# Designing a minibinder against a phage recombination protein

The target was a phage recombination protein from Caudoviricetes.

Target sequence: MTELDINIELAKSLGYEYTVENQGFKLFVYINGLKFDPCNNINQAWVLMLDHDISVTKTSNDTFIGLHCLGSRYNNFDNENLCCDDWVEDKKPLVAAMKTILKIRS

Starting binder sequence: SPLKMAGNKTMGRLVMMDQYLMARKKDPNADKAIVEELFEQVVDLRAQVKAYSDQVEAPGFVPSAEKEAQAASLKAKAKGIMDKIYANQ

Predicted complex (target, then binder):
């Protein structure tokens, strides 16, 4: 699944009317004449993450995990009550977050 | 799915262990060989939990006693790593 595919599926899931247009030999999603690229635009990603209760954390082997955790009250790793509703690992942090959003919306 | 949630809980614990071990790596007094060994165990177990989750989340997956035993084994392995982390604080 490419970043373009992720951005398209997000636009669809969110109910936006979008176009896919060429800019500099690369295809981008546009909504109301503005580039929509939450896979690479932190300001766009942050809004979506807040709306969907998404966190991103770095792993010890240079990957990132997007997490949807409902009501976590855990303060240590001994706690059996740590809840993670869904997660996606990716090498890119915003991609991990956006894939997690698509997963919980599916 | 109870099997999906079991995997999610084990992954959450492993992510917390990752955060702890990254902090320990920066401690000049930490035994770096032990910290690196525990990192490798956490990384390997996260890969196993990922493979488990891919299977139990696949279309057409049917719960089984084998998958329940696999979930319990992954949870026990995570606890084993956690015990080693506590022993080496």

All structures and outcomes described here were computed, not measured.

## 1. R46→L

The binder's R46, in helix 2, lay against the target's T59, hydrogen-bonded to its N61 and formed a salt bridge with its E89. R46→L was a predicted loss for binding, and the starting design remained the incumbent. The mutant could not be placed reliably on the target. Leucine is shorter than arginine and offers neither a charge nor a side-chain hydrogen bond, so the missing polar links were a plausible cause.

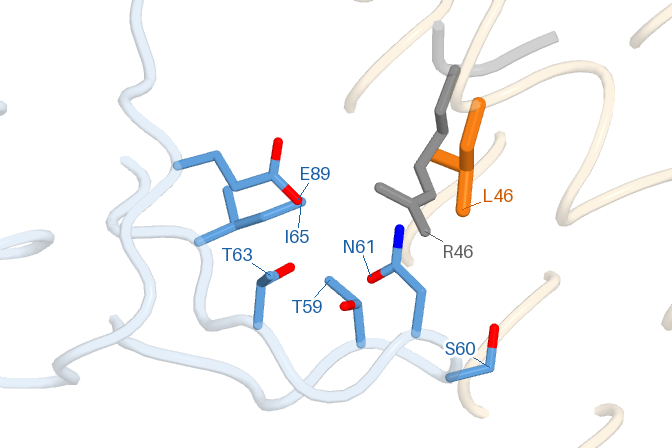
R46→L, with the old side chain in gray, the new one in orange, and target residues including T59, N61 and E89 in blue. Each close-up shows one of several predicted models, with close polar atoms joined by dashes; the text follows the consensus of the predictions, so the two can differ.

## 2. G7→A/S53→Y/Y86→K

In the binder, G7 (helix 1) had no steady partner, S53 (helix 2) grazed the target's W87, and Y86 (helix 3) rested on the target's F77. Toward this target, G7→A/S53→Y/Y86→K was modelled as unfavorable, and the incumbent stayed. No dependable bound arrangement emerged, so the contacts could not show which mutation was responsible.

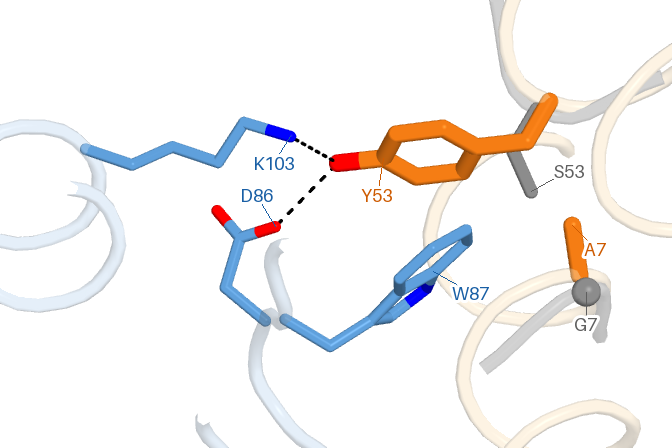
S53→Y and G7→A, with the target's D86, W87 and K103.

## 3. F39→L

The binder's F39, in helix 2, leaned on S60 in a target loop. The short version for F39→L: much better predicted binding, and a new incumbent. Leucine met the same serine, so the contacts alone did not explain the gain. A smaller hydrophobic side chain may have fitted against the loop more easily than a rigid ring.

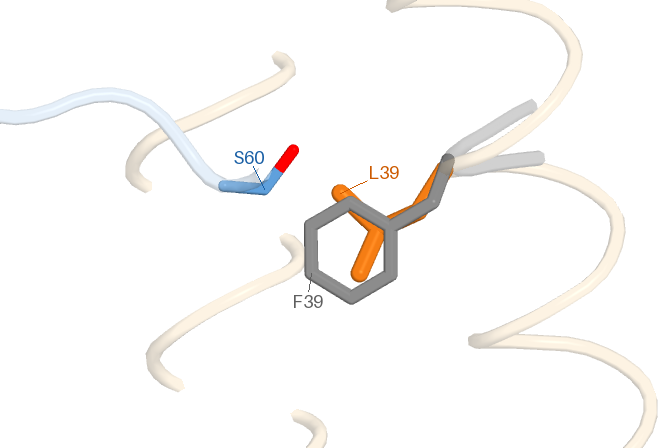
F39→L beside the target's S60.

## 4. M22→F/S53→N/E57→A

The binder's M22, in helix 1, covered the target's T59 and S60. In helix 2, S53 brushed the target's W87, while E57 paired with the target's K103 but sat near its like-charged D86. M22→F/S53→N/E57→A was a large loss for computed binding and was dropped. Its position on the target was uncertain. A bulky ring beside the loop or the missing salt bridge could each have contributed.

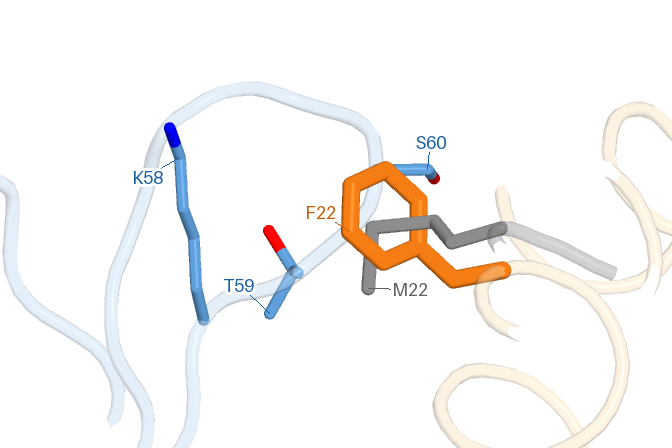
M22→F with the target's K58, T59 and S60.

## 5. A51→E

The binder's A51, in helix 2, made no lasting contact with the target. A51→E had essentially no effect on predicted binding, and the incumbent was retained. The glutamate found no partner either, which probably explained why the charge was tolerated. Elsewhere, the binder's I85 settled against the target's F77 without evident benefit.

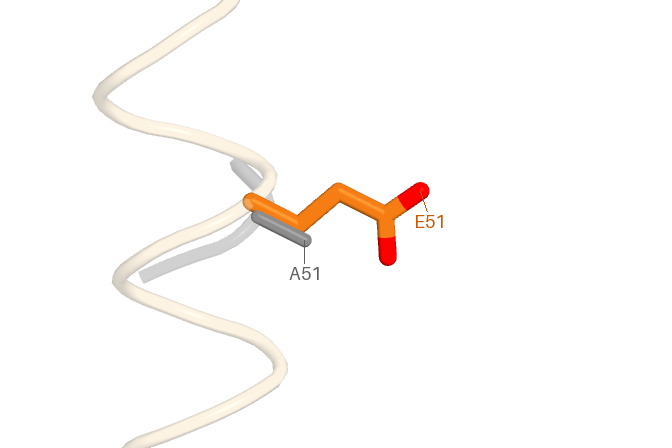
A51→E, with no target residue near enough to be drawn.

## 6. M5→S/M11→Y/D18→H

These mutations all fell in binder helix 1. M5 skimmed the target's D85, M11 lay on its W87, and D18 fitted against its T59 and S60, hydrogen-bonding to the serine's backbone and side chain. The short version for M5→S/M11→Y/D18→H: far worse expected binding, so the incumbent stood. The model gave no trustworthy complex. Histidine may have been unable to reproduce the aspartate's hydrogen bonds, though the other mutations could not be cleared.

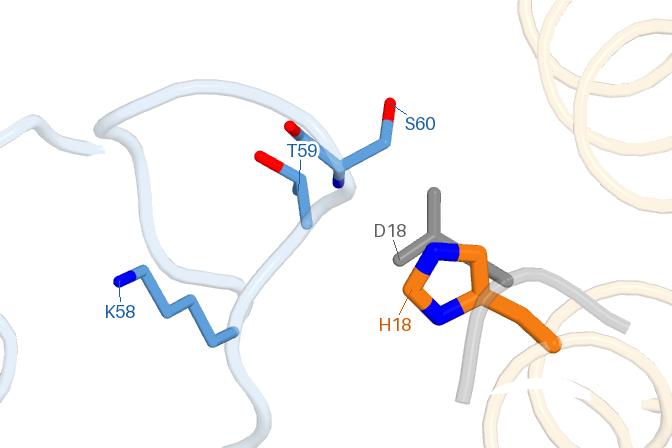
D18→H with the target's K58, T59 and S60.

## 7. Q19→T/V43→Y/E57→N

The binder's Q19, in helix 1, hydrogen-bonded to T57 and the backbone of K58 in a target strand. In helix 2, V43 touched the target's N61, and E57 bridged to its K103 near D86. Q19→T/V43→Y/E57→N was a predicted loss for binding and was not kept.

The tyrosine still met the target's N61, and the binder's N8 gained packing against the target's D85. However, the threonine hardly reached T57, and the new asparagine only grazed K103. The shorter side chains had given up hydrogen bonds and a salt bridge, perhaps outweighing any relief of charge repulsion.

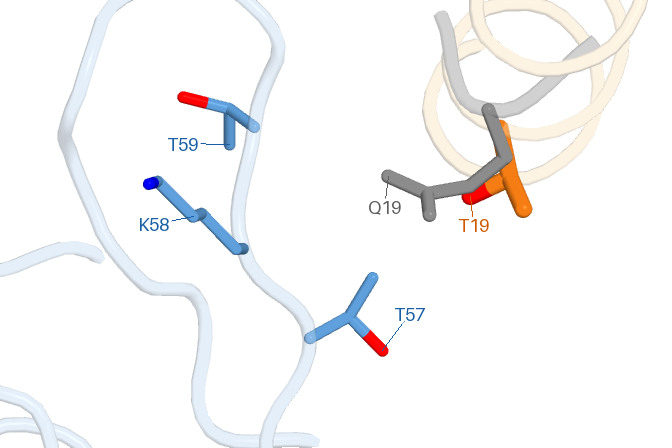
Q19→T with the target's T57, K58 and T59.

## 8. M82→T/Y86→K

The binder's M82 and Y86, in helix 3, had touched the target in the starting design, but neither did so steadily in the incumbent. M82→T/Y86→K was computed to be favorable for binding, and both mutations were carried forward with L39.

The threonine nestled against the target's F77 and D78, the lysine lay along D78 and formed a salt bridge with it, and the binder's I85 regained F77. A positive charge plausibly suited this acidic loop, but the mutations' contributions were not separated. Y86→K had also been part of design 2, a reminder that a losing combination does not condemn each member.

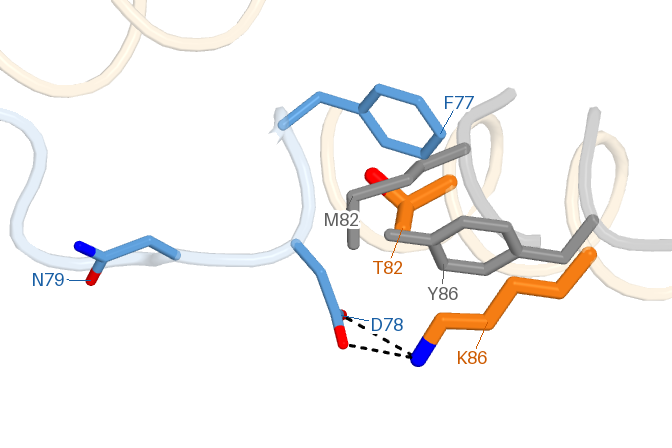
M82→T/Y86→K with the target's F77, D78 and N79.

## 9. M5→K/D18→H/R46→H

In binder helix 1, M5 lightly touched the target's C84 and D85, while D18 lay against its T59 and hydrogen-bonded to its S60. R46, in helix 2, engaged the target's T59, N61 and E89. The short version for M5→K/D18→H/R46→H: much worse predicted binding, and no change of incumbent. The binder had no well-defined placement, possibly because the polar links from both helices to the same loop were disturbed together.

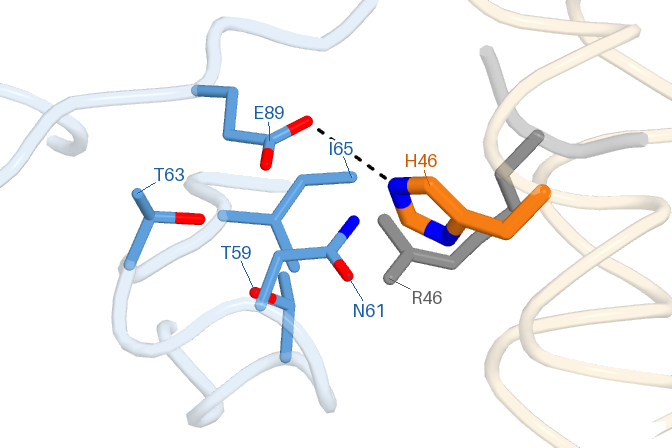
R46→H with target residues including T59, N61 and E89.

## 10. N8→F/D18→L

In binder helix 1, N8 hydrogen-bonded to the target's W87 and D85 backbone, and D18 to the target's S60. N8→F/D18→L was a large loss for modelled binding and was discarded. The resulting complex was too uncertain to read contacts from. Neither new side chain can form conventional hydrogen bonds, so polar target groups may have been left without partners at either site.

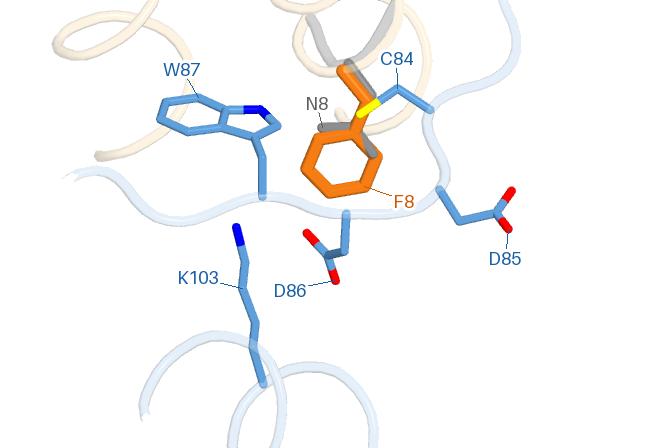
N8→F, with the variant laid onto the earlier design's pose, among target residues including D85, D86 and W87.

## 11. A51→E/E68→K/T82→H

The binder's A51 (helix 2) and E68 (helix 3) had no regular target partners, whereas T82 (helix 3) sat against the target's F77 and D78. A51→E/E68→K/T82→H was favorable in the prediction, and all three mutations entered the incumbent.

The histidine rested on the target's F77 and hydrogen-bonded to its backbone. The binder's V15 and M16 gained packing against the target's L82 and E80, respectively. In exchange, the binder's R13 lost its bond to the F77 backbone, and its K75 and K86 lost salt bridges to the target's E80 and D78. Histidine was the only new residue in steady contact, but this design did not isolate its effect.

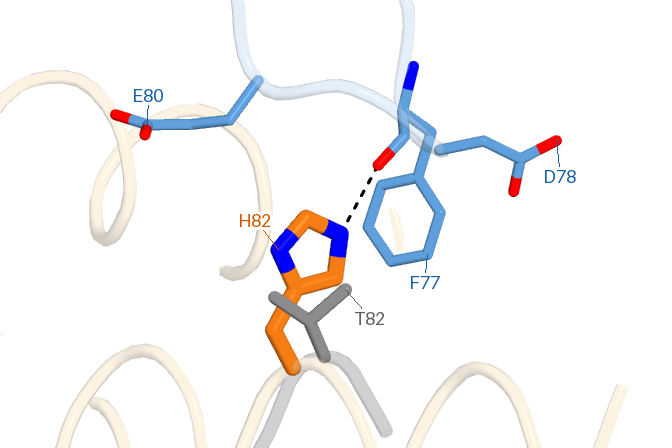
T82→H with the target's F77, D78 and E80.

## 12. K86→F

The binder's K86, in helix 3, stretched over the target's F77 and D78 and hydrogen-bonded to the D78 backbone. The short version for K86→F: far worse computed binding, so lysine stayed. Phenylalanine made no stable contact, and packing was lost between the binder's V15, M16 and I85 and the target's L82, E80 and F77, respectively. This loop seemed better served by a flexible chain with a polar tip than by a ring.

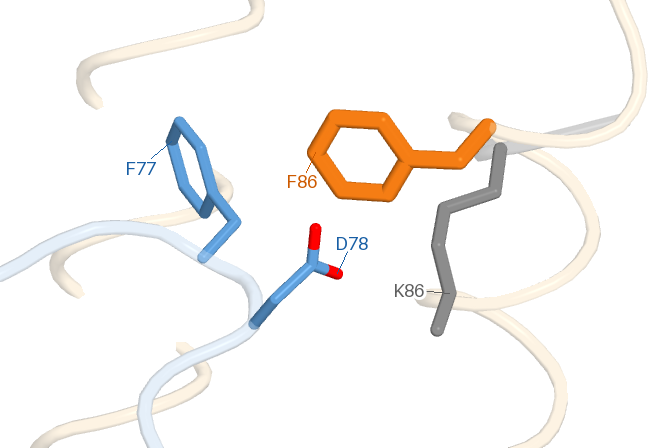
K86→F with the target's F77 and D78.

## 13. R46→Q/K50→H

In binder helix 2, R46 held the target's T59, N61 and E89, and K50 lay across its W87. R46→Q/K50→H was a large predicted loss for binding and was set aside. The histidine kept W87 and reached E89, but the glutamine had no consistent partner, and the binder's N8 slipped off the target's C84. Together with design 1, this suggested that arginine's reach and charge mattered.

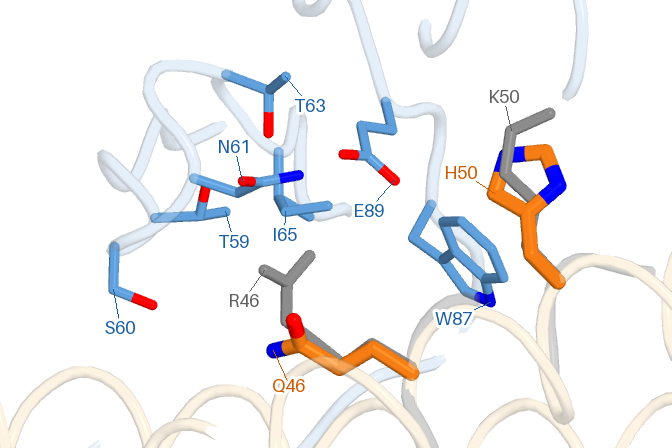
R46→Q/K50→H with target residues including T59, N61, W87 and E89.

## 14. M5→R/G12→Y/Q19→N

In binder helix 1, M5 now had no steady contact, G12 just reached the target's L82 and C84, and Q19 hydrogen-bonded to its T57. M5→R/G12→Y/Q19→N was modelled as strongly unfavorable, leaving the incumbent in place.

The arginine found no partner, the asparagine kept the bond to T57, and the tyrosine spread over the target's C69, L82, C83 and C84. Meanwhile, the binder's N8, V15 and M16 lost their packing against the target's C84, L82 and F77, respectively. The ring may have wedged the helix away, although it was not tested alone.

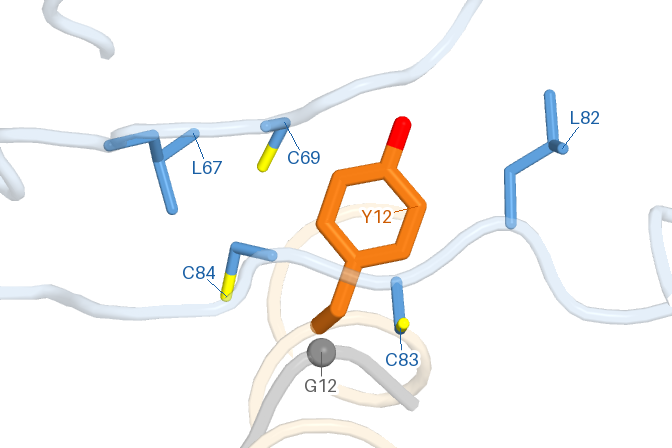
G12→Y with target residues including C69, L82, C83 and C84.

## 15. G12→V/L39→T

The binder's G12 (helix 1) grazed the target's L82 and C84, and L39 (helix 2) leaned on its S60. The short version for G12→V/L39→T: much worse expected binding, with neither mutation kept.

Valine met C84, and the binder's N8 gained a bond to that cysteine's backbone, but threonine scarcely reached S60. The binder also lost V15's contact with the target's L82, M16's with its E80, and H82's bond to its F77 backbone. Crowding at position 12 and poorer packing at 39 were both possible causes.

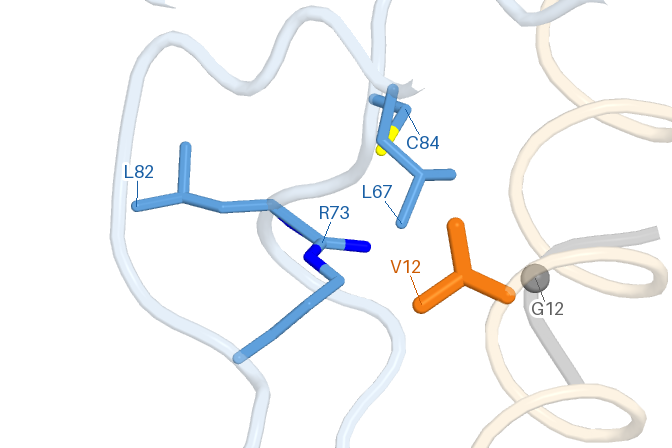
G12→V with the target's L67, R73, L82 and C84.

## 16. H82→A

The binder's H82, in helix 3, touched the target's F77 and hydrogen-bonded to its backbone. H82→A was a computed loss for binding, so histidine was retained.

Alanine still touched F77 but could not make the hydrogen bond, and the binder's V15 and M16 left the target's L82 and E80. The binder's R13 and K86 recovered their earlier links to the target's F77 backbone and D78, apparently without compensating. Histidine's size and hydrogen bond probably helped seat the binder on this loop.

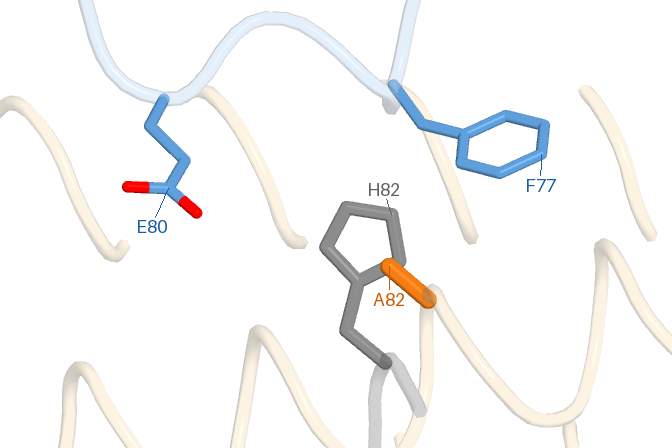
H82→A with the target's F77 and E80.

## 17. M16→K

The binder's M16, in helix 1, lay against the target's F77 and E80. Toward the target, M16→K was predicted to be unfavorable, and it was not adopted. The new lysine ran along the target's N79, E80 and N81 and bonded to the N79 backbone, but it left F77, while the binder's K86 lost its packing against the target's D78. The polar contacts seemed a poor exchange for methionine's hydrophobic contact with the ring.

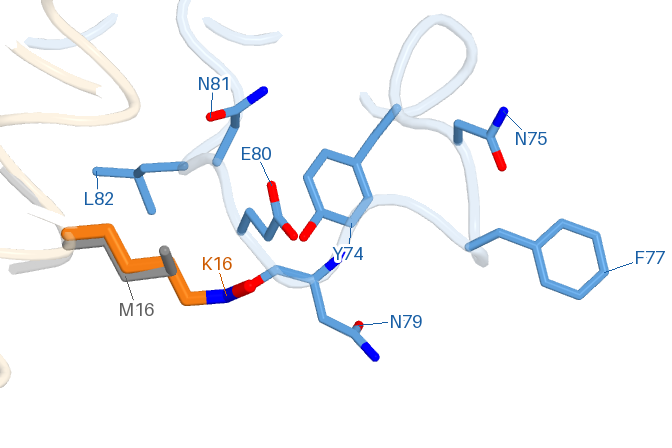
M16→K with target residues including F77, N79, E80 and N81.

## 18. G12→L

The binder's G12, in helix 1, made only glancing contact with the target's L82 and C84. The short version for G12→L: worse predicted binding, so glycine remained.

Leucine pressed against both residues. The binder's N8 and R13 gained bonds to the backbone of the target's C84 and F77, and its K75 bridged to the target's E80. Yet the binder's V15 and M16 parted from L82 and E80, and its H82 lost the bond to F77. Every design with a larger residue at position 12 lost that V15 contact, suggesting that glycine let the helix approach closely.

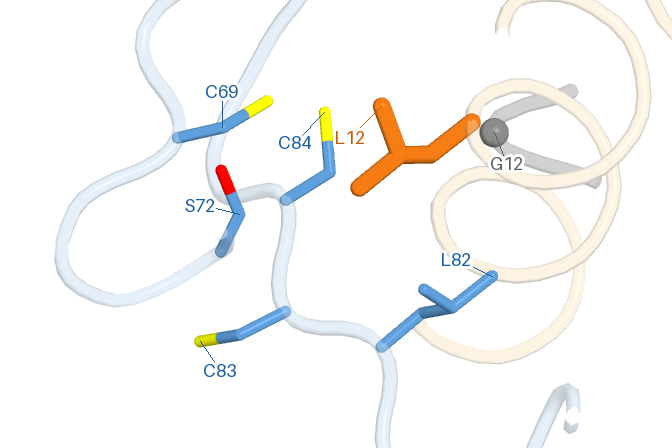
G12→L with target residues including L82, C83 and C84.

## What this target wanted from a binder

The best design overall was design 11, predicted to bind far better than the start. It differed from the start by F39→L/A51→E/E68→K/M82→H/Y86→K.

Final binder sequence: SPLKMAGNKTMGRLVMMDQYLMARKKDPNADKAIVEELLEQVVDLRAQVKEYSDQVEAPGFVPSAEKKAQAASLKAKAKGIHDKIKANQ

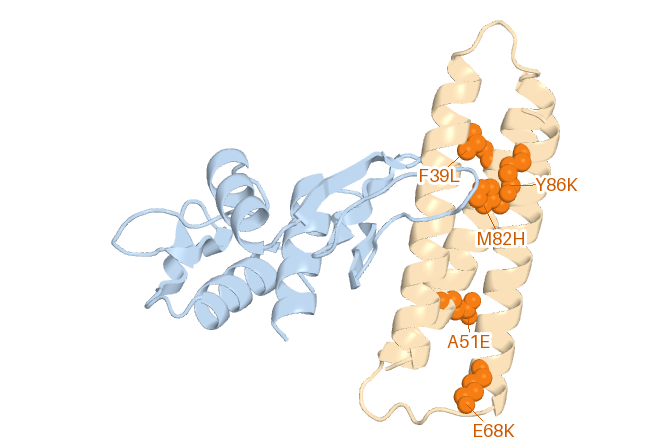
The final complex, with the target in pale blue, the binder in pale orange, and side chains that differ from the start as orange spheres.

Around the target's T57 to N61, the predictions favored precise polar partners from the binder. The clearest was R46, which also reached the target's E89. D18 and Q19 supplied hydrogen bonds, though they were changed only in combinations. Beside them, M22, V43 and L39 provided packing, with leucine strongly preferred to phenylalanine at 39.

At the target's F77 loop, the predictions favored a hydrophobic surround, supplied by the binder's M16, M17, Y20 and I85, together with side chains able to hydrogen-bond to the loop's backbone, H82 and K86. Near the target's W87, the best model kept the binder's N8 for hydrogen bonds, M11 and K50 for packing, and K4 and E57 for salt bridges to the target's D86 and K103. None of these last five was tested singly.

The predictions argued against shortening and neutralizing the binder's R46, placing lysine at 16, trimming 82 to alanine, or putting phenylalanine at 86. They also favored leaving glycine at 12, where added bulk made new contacts but appeared to displace more useful ones.